# Reshaping a minibinder for an interleukin-17 receptor domain

The target is an interleukin-17 receptor fibronectin-III-like domain-containing protein from Laurasiatheria.

Target sequence: MVQHTLTPGDLRDLRVEPVKSSVAMEDYSILMNVSWRLRADASVRFLKATKICVTGKSNVQSHSCVRCNYTEAFQTQTRPSGGRWTFSYTGFPVEPNTLYFIGAHNIPNANMNEDPPSMSVNFTSPGCLNHIMKYRKKCIEAGK

Starting binder: MEELLREVRRLAKKAGFNERLQRRILRRVRKVLRKYPNASEDKLFFEVYWGVDVTANKRGKSIPKEFQKEFAEKLREAVREYVRENR

Co-folded model of the target and the binder:
């Protein structure tokens, strides 16, 4: 292996699922839960953030990004026994039957000579008959 | 291709990126376009925007928050035109 130990940890297992919002939002009752894992080794202490970006169809959702900062998470939390940290962000709205592209990349300010680890996935949201999506406002209205 | 790259450079300049970063961004976008010759308009927009963002973030720069919406809208329009002309 030629990868340096100072390279920020691998970004893995980028996953997406719809979830019901825990906060009442008139237009956004179903949100996208984006989760990812990081290798639980010494390299994670060099991470500043993971940036998550979501692109949907141009007529539904254009493009949105959020920066998820790692303040003191790796210093103050118990290292997971399974060898990987798990993080999530829940804030992007989800429409039914919609193809989304989701990307994540780590932001290391300490490793100027290497690209940060990154990953992307496609996610096609379920339709209005799905047990979570049925609570989307548009799905409720279409059933009427 | 050259019209899309011209628009990307224009947007990068308006974002406040210097000429060296602009050239790096264009190099990255060319690679994206070659990697995804048959991608949908939405996929290609995603990959181009993400390529710009990663390239800038590696240099400690980012698209200013107040410009991000306009950047995305203009880039999507340019990608749409590129796809219509080359597919």
């Amino acid at each position: 292996m030629v990868q340096h130990t100072l390279t920020p940890g691998d970004l893995r297992d980028l996953r997406v699922e719809p979830v019901k919002s825990s906060v009442a939002m008139e237009d956004y009752s179903i949100l996208m839960n984006v989760s990812w894992r990081l290798r639980a080794d010494a390299s994670v202490r060099f991470l500043k953030a993971t940036k998550i970006c979501v692109t949907g169809k141009s007529n539904v959702q254009s493009h949105s990004c959020v920066r998820c900062n790692y303040t003191e998470a790796f210093q103050t939390q118990t290292r997971p026994s399974g060898g990987r940290w798990t993080f999530s962000y829940t804030g992007f709205p989800v429409e039914p039957n919609t193809l989304y592209f989701i990307g994540a990349h780590n932001i290391p300010n300490a490793n100027m000579n290497e690209d940060p680890p990154s990953m992307s996935v496609n996610f096609t949201s379920p339709g209005c008959l799905n047990h979570i999506m049925k609570y989307r406002k548009k799905c409720i209205e279409a059933g009427k | 291709m050259e019209e899309l790259l011209r628009e990307v450079r224009r947007l990068a300049k308006k974002a406040g990126f210097n000429e060296r970063l602009q050239r790096r961004i264009l190099r990255r976008v060319r690679k994206v376009l070659r990697k995804y010759p048959n991608a949908s308009e939405d996929k290609l927009f995603f990959e181009v925007y993400w390529g710009v963002d990663v390239t800038a973030n590696k240099r400690g720069k980012s698209i200013p928050k107040e410009f991000q919406k306009e950047f995305a809208e203009k880039l999507r329009e340019a990608v749409r035109e590129y796809v219509r002309e080359n597919r």

Every structure and change in binding described here is a computed prediction rather than a measurement.

## 1. D53T

Problem: Can you tell me how predicted binding shifts, if at all, with D53T in the binder's helix 3?

Solution: It shifts sharply downward. Aspartate rests against target K51 and forms a salt bridge with it, whereas the mutant cannot be placed reliably on the target. Losing the negative charge opposite that lysine is a likely cause. The starting binder remains the working design.

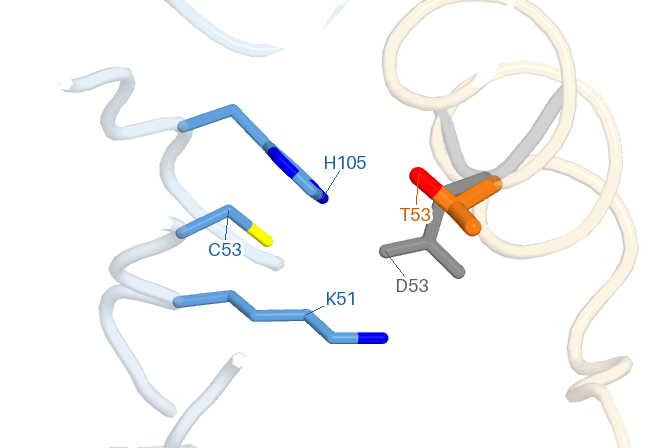
D53T laid onto the earlier pose, with the old side chain gray, the new one orange and target K51, C53 and H105 blue. Here and below, any dashes link polar atoms that lie close in one sampled model; only those that persist from model to model count as bonds in the text.

## 2. K43W

Problem: Does K43W, in helix 3, leave predicted binding better or worse than the working design's?

Solution: Worse. Lysine lies against target F101, but with tryptophan the binder's placement becomes uncertain. A rigid double ring may not fit where a flexible chain does.

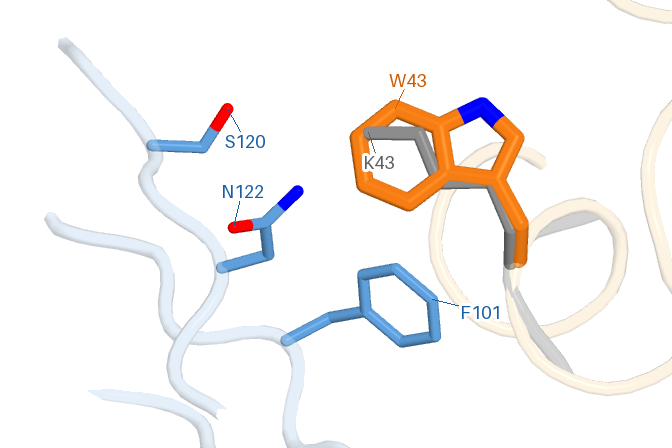
K43W with target F101, S120 and N122.

## 3. R76H

Problem: Does R76H, in helix 4, weaken modelled binding?

Solution: Yes, it does. Arginine hydrogen-bonds to the backbone of target G56 and S62 and leans on S58. The mutant has no dependable pose, perhaps because histidine is too short to reach those backbone groups.

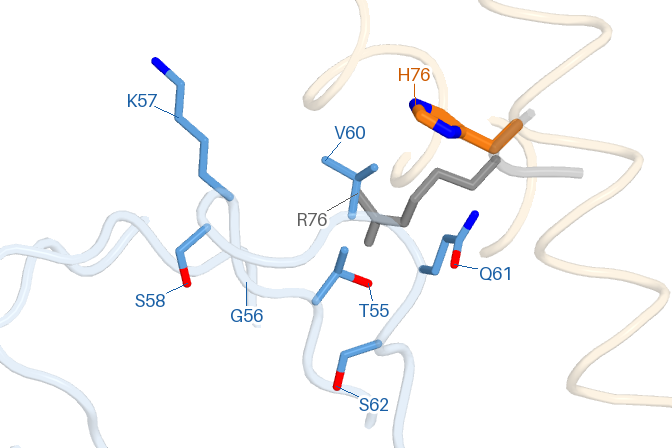
R76H with target G56, S58 and S62.

## 4. Y49E

Problem: Would dropping Y49E, in helix 3, mean missing a better predicted binder?

Solution: No, predicted binding declines steeply. Tyrosine sits against target H63, while glutamate leaves the complex poorly defined. A negative charge may be costly to bury here, particularly one turn from the binder's own D53.

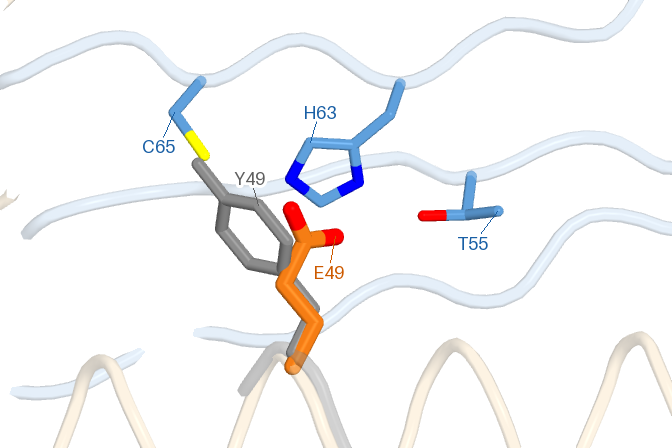
Y49E with target T55, H63 and C65.

## 5. W50Y

Problem: Would W50Y, in helix 3, hurt the binder's modelled grip?

Solution: No, it is expected to hold steady. Both rings cover target G103, A104 and H105. Tyrosine trades target S118 for C53 and hydrogen-bonds to the A104 and H105 backbone and the H105 side chain.

Elsewhere, binder D42 meets target F101 and binder E47 hydrogen-bonds to target S120, but binder F45, F46 and D53 each lose some packing. Gains and losses seem to cancel, and W50 stays.

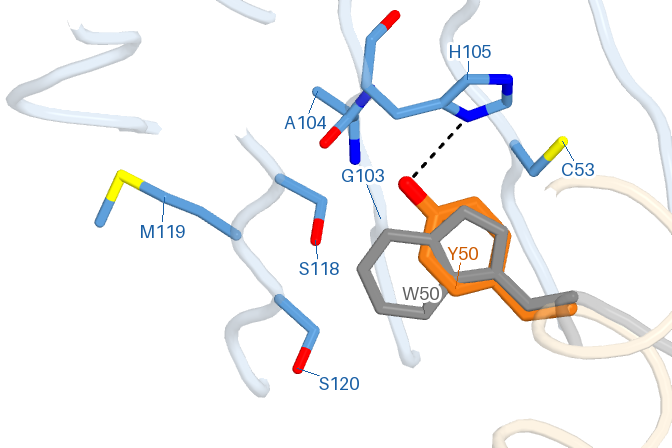
W50Y with target C53, G103, A104, H105 and S118.

## 6. D42S

Problem: How does D42S, in helix 3, change predicted affinity?

Solution: It probably lowers it greatly. Aspartate lies against target K57, and serine yields no trustworthy arrangement of the two proteins. Although no salt bridge is modelled, attraction between opposite charges may matter.

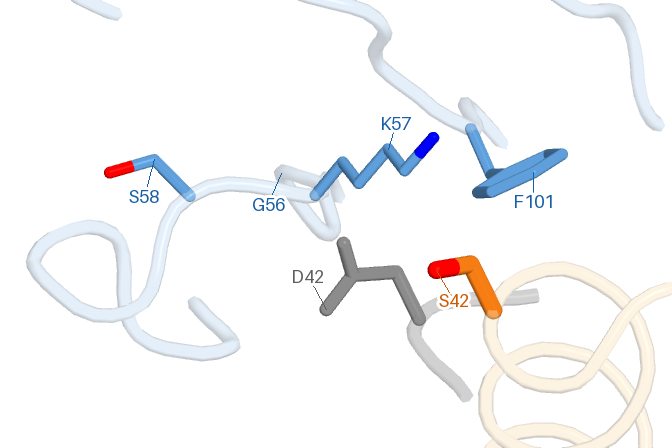
D42S with target K57, S58 and F101.

## 7. R80H

Problem: Which way, if either, does computed binding shift with R80H in helix 4?

Solution: Downward. Arginine only grazes target S58, and histidine makes no lasting contact. So small a difference at the interface does not explain the decline.

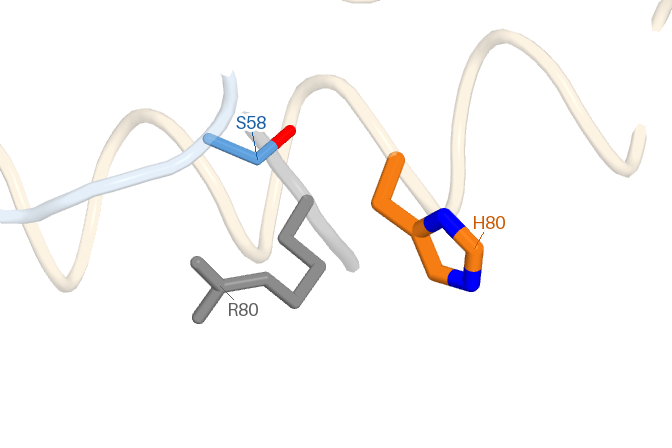
R80H with target S58.

## 8. F46Y

Problem: Is F46Y, in helix 3, predicted to bind better or worse than the working design?

Solution: Worse. Phenylalanine nestles among target strand residues T55, F101, I102, G103 and S120, while the mutant's docking is uncertain. Tyrosine's added hydroxyl may lack room or a hydrogen-bond partner in this patch.

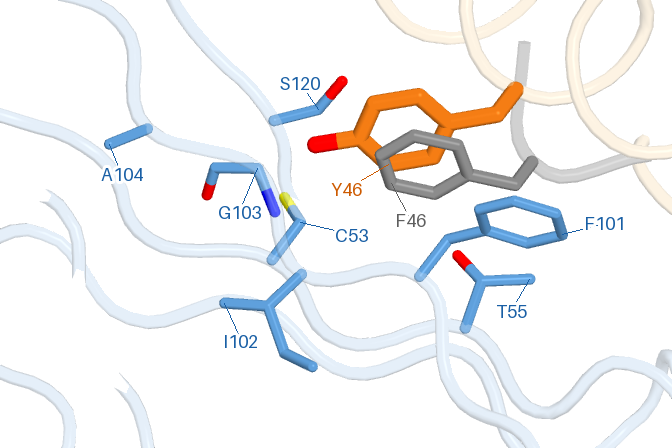
F46Y with target T55, F101, I102, G103 and S120.

## 9. Y49M

Problem: Does Y49M, in helix 3, weaken predicted binding?

Solution: No, it strengthens it. Methionine keeps tyrosine's contact with target H63. Binder D53 gains a hydrogen bond to that histidine while giving up its packing against target K51. A slimmer, uncharged side chain may let D53 and the histidine settle together. Y49M joins the working design.

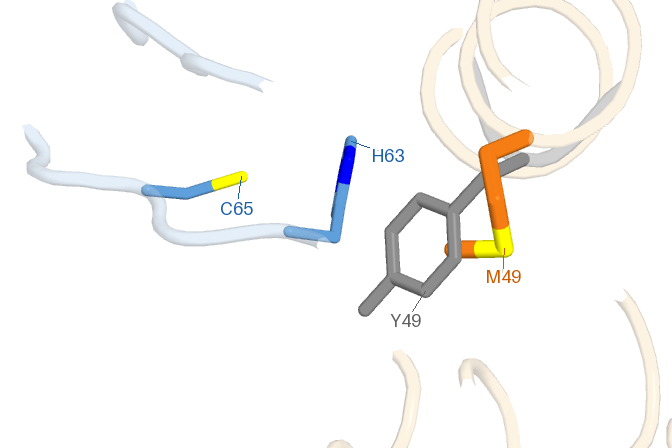
Y49M with target H63 and C65.

## 10. N57D

Problem: If we leave out N57D, in helix 3, do we miss a better predicted binder?

Solution: Yes, it is predicted to bind better. Like asparagine, aspartate touches and hydrogen-bonds to target H105, but it adds salt bridges with target K51 and R67 and contact with I107. The gain plausibly comes from offering these basic residues a negative charge with little change in shape. The working design becomes Y49M/N57D.

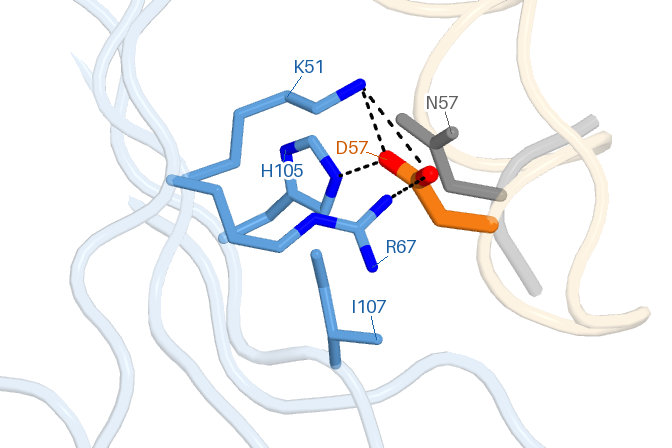
N57D with target K51, R67, H105 and I107.

## 11. V52I

Problem: Would V52I, in helix 3, loosen the binder's predicted hold?

Solution: No, it is expected to stay about level. Neither residue makes sustained contact with the target, so the extra carbon seems to have little to offer. V52 stays.

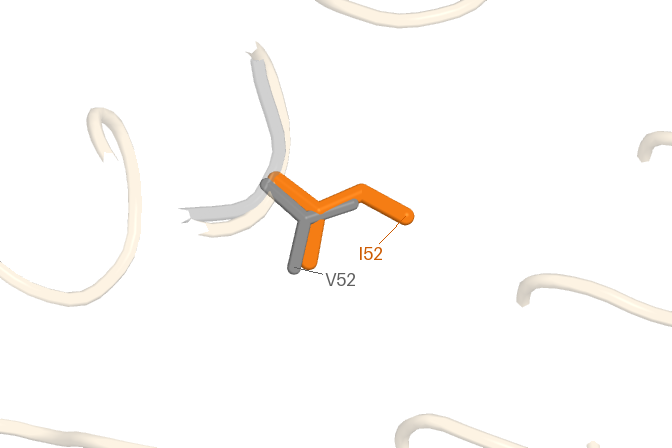
V52I, with no target residue near enough to draw.

## 12. M49Q

Problem: What does M49Q, in helix 3, do to computed affinity?

Solution: It probably leaves it unchanged. Glutamine rests on target H63 as methionine does. Alongside the tyrosine and glutamate results, this suggests that the position favors a flexible, neutral side chain, polar or not. M49 stays.

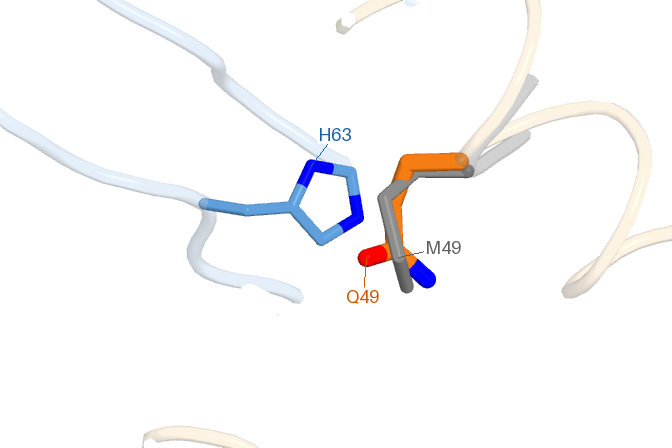
M49Q with target H63.

## 13. A72N

Problem: Can you say how modelled binding moves, if at all, with A72N in helix 4?

Solution: It hardly moves. Alanine brushes target S62 and H63, and asparagine hydrogen-bonds to the H63 backbone. However, binder K58 loses its hydrogen bond to the backbone of target N113, which may offset the gain. A72 stays.

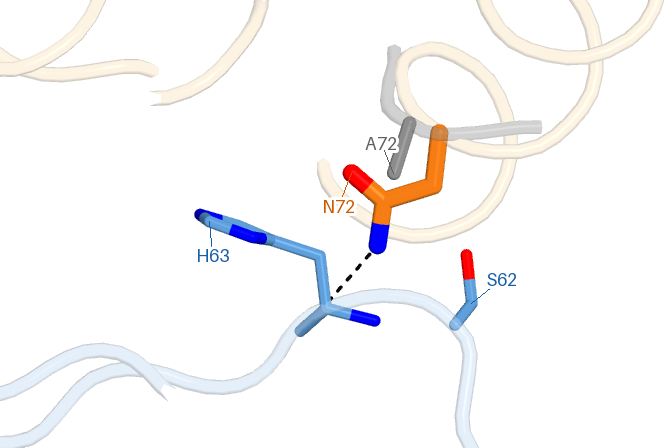
A72N with target S62 and H63.

## 14. R59Q

Problem: Does R59Q, in helix 3, make predicted binding better or worse?

Solution: Neither; it looks about equal. Arginine skims target N111, and glutamine skims N111 and M112, while binder D57 loses its packing against target H105. Such light contact with this loop probably contributes little. R59 stays.

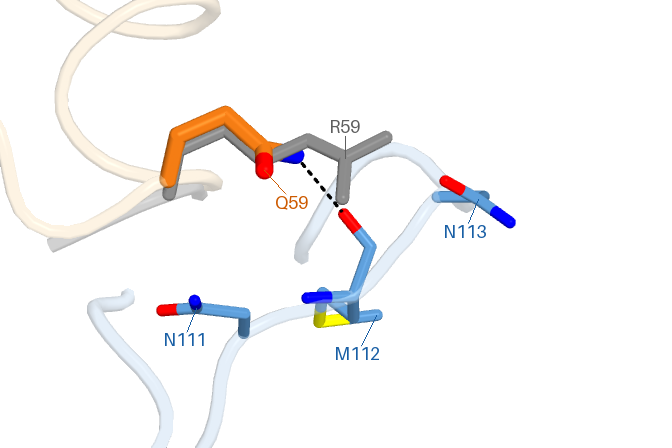
R59Q with target N111, M112 and N113.

## 15. R28E

Problem: Is R28E, in helix 2, expected to weaken binding?

Solution: Yes. Arginine forms a salt bridge with target D115, whereas glutamate finds no stable partner and may be repelled by that aspartate. The hydrogen bond from binder K58 to the backbone of target N113 also disappears.

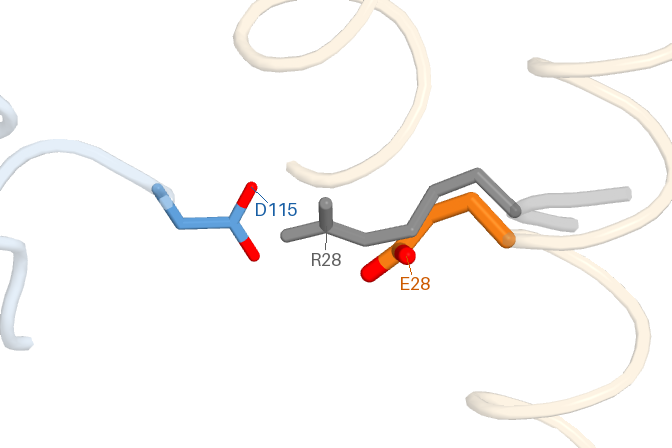
R28E with target D115.

## 16. E47Q

Problem: Would skipping E47Q, in helix 3, cost us a better predicted binder?

Solution: No, predicted binding is about the same. Both side chains only just reach target S120, so the charge appears dispensable. E47 stays.

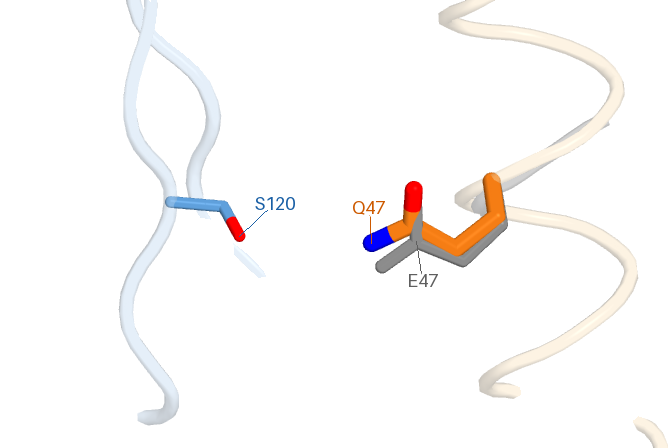
E47Q with target S120.

## 17. V54R

Problem: Would V54R, in helix 3, hurt the computed grip on the target?

Solution: No, it is predicted to improve it. Valine and arginine both lie against target H105, so the contacts leave the gain unexplained. Longer-range attraction to the target's acidic E114 and D115 is one possibility. The replacement is carried forward.

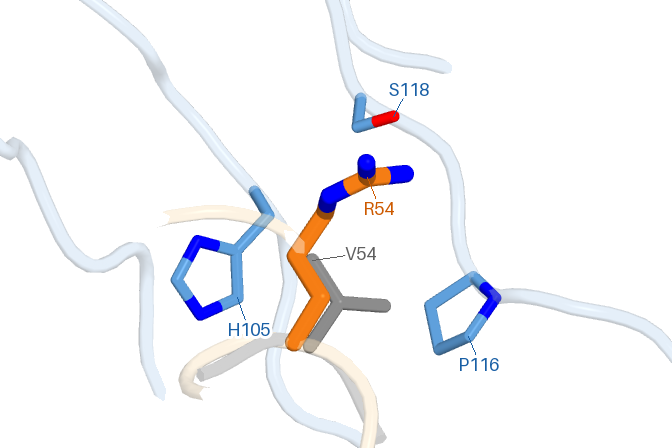
V54R with target H105, P116 and S118.

## 18. F46I

Problem: How does F46I, in helix 3, alter modelled affinity?

Solution: It probably lowers it a great deal. Isoleucine keeps target T55 and F101 but loses phenylalanine's contacts with I102, G103 and S120. Binder K43, F45 and K58 also let go of target F101, H63 and N113, respectively.

New contacts do not compensate: binder D42 meets target F101, and target R67 takes a salt bridge from binder D57 and a hydrogen bond from binder S62. A short, branched chain apparently cannot cover what the flat ring does.

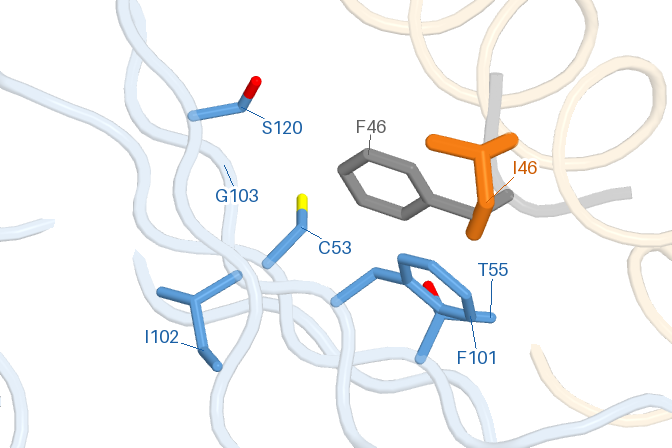
F46I with target T55, F101, I102, G103 and S120.

## 19. F46L

Problem: How does predicted binding shift, if at all, with F46L in helix 3?

Solution: It shifts far downward. Of phenylalanine's target partners, leucine retains only F101. Binder K43, F45 and W50 lose their packing against target F101, H63 and C53, respectively. Together with tyrosine and isoleucine, this suggests that the site needs both the ring's shape and its nonpolar tip.

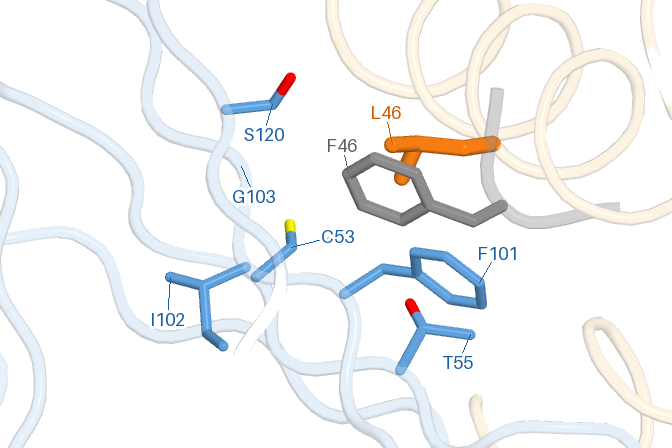
F46L with target C53, T55, F101, I102, G103 and S120.

## What the target wants from a binder

The best design is Y49M/V54R/N57D, predicted to bind far better than the starting binder, with a confidently modelled interface.

Final sequence: MEELLREVRRLAKKAGFNERLQRRILRRVRKVLRKYPNASEDKLFFEVMWGVDRTADKRGKSIPKEFQKEFAEKLREAVREYVRENR

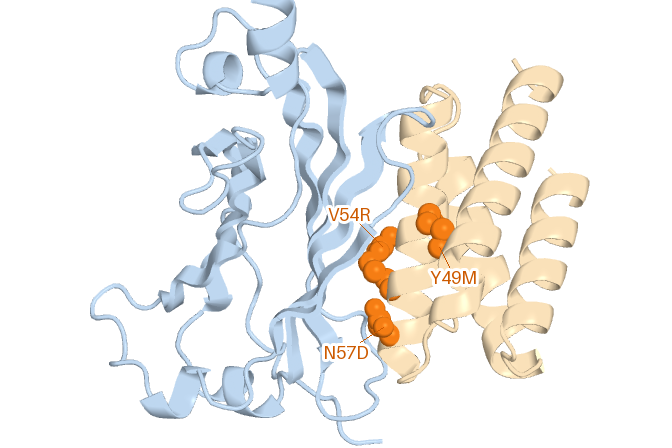
The final complex, with the target pale blue, the binder pale orange and the Y49M/V54R/N57D side chains as orange spheres.

The predictions favor an interface carried by binder helix 3 lying across the target's strands. At its center, position 46 wants phenylalanine against the patch around target F101, with binder F45 alongside on target T55 and H63. Position 50 accepts tryptophan or tyrosine over target G103 to H105. Position 49 does best with a flexible, neutral chain, methionine or glutamine, against target H63.

Around that center, the predictions favor complementary charge and reach. Aspartate suits binder position 42 beside target K57, position 53 near target K51 and H63, and position 57 beside target K51 and H105. Binder R28 and K58 pair with target D115. Long basic side chains also suit positions 43, 54 and 76, where lysine meets target F101 and arginines meet target H105 and the G56 backbone. Binder R80 is worth keeping, though its role is unclear.

The predictions argue against smaller or hydroxylated side chains at binder position 46, negative charge at 28 or 49, small neutral replacements at 42 or 53, tryptophan at 43, and histidine at 76 or 80. The replacements tried at the lightly engaged or noncontacting positions 47, 52, 59 and 72 bring no predicted gain, even when one adds a hydrogen bond.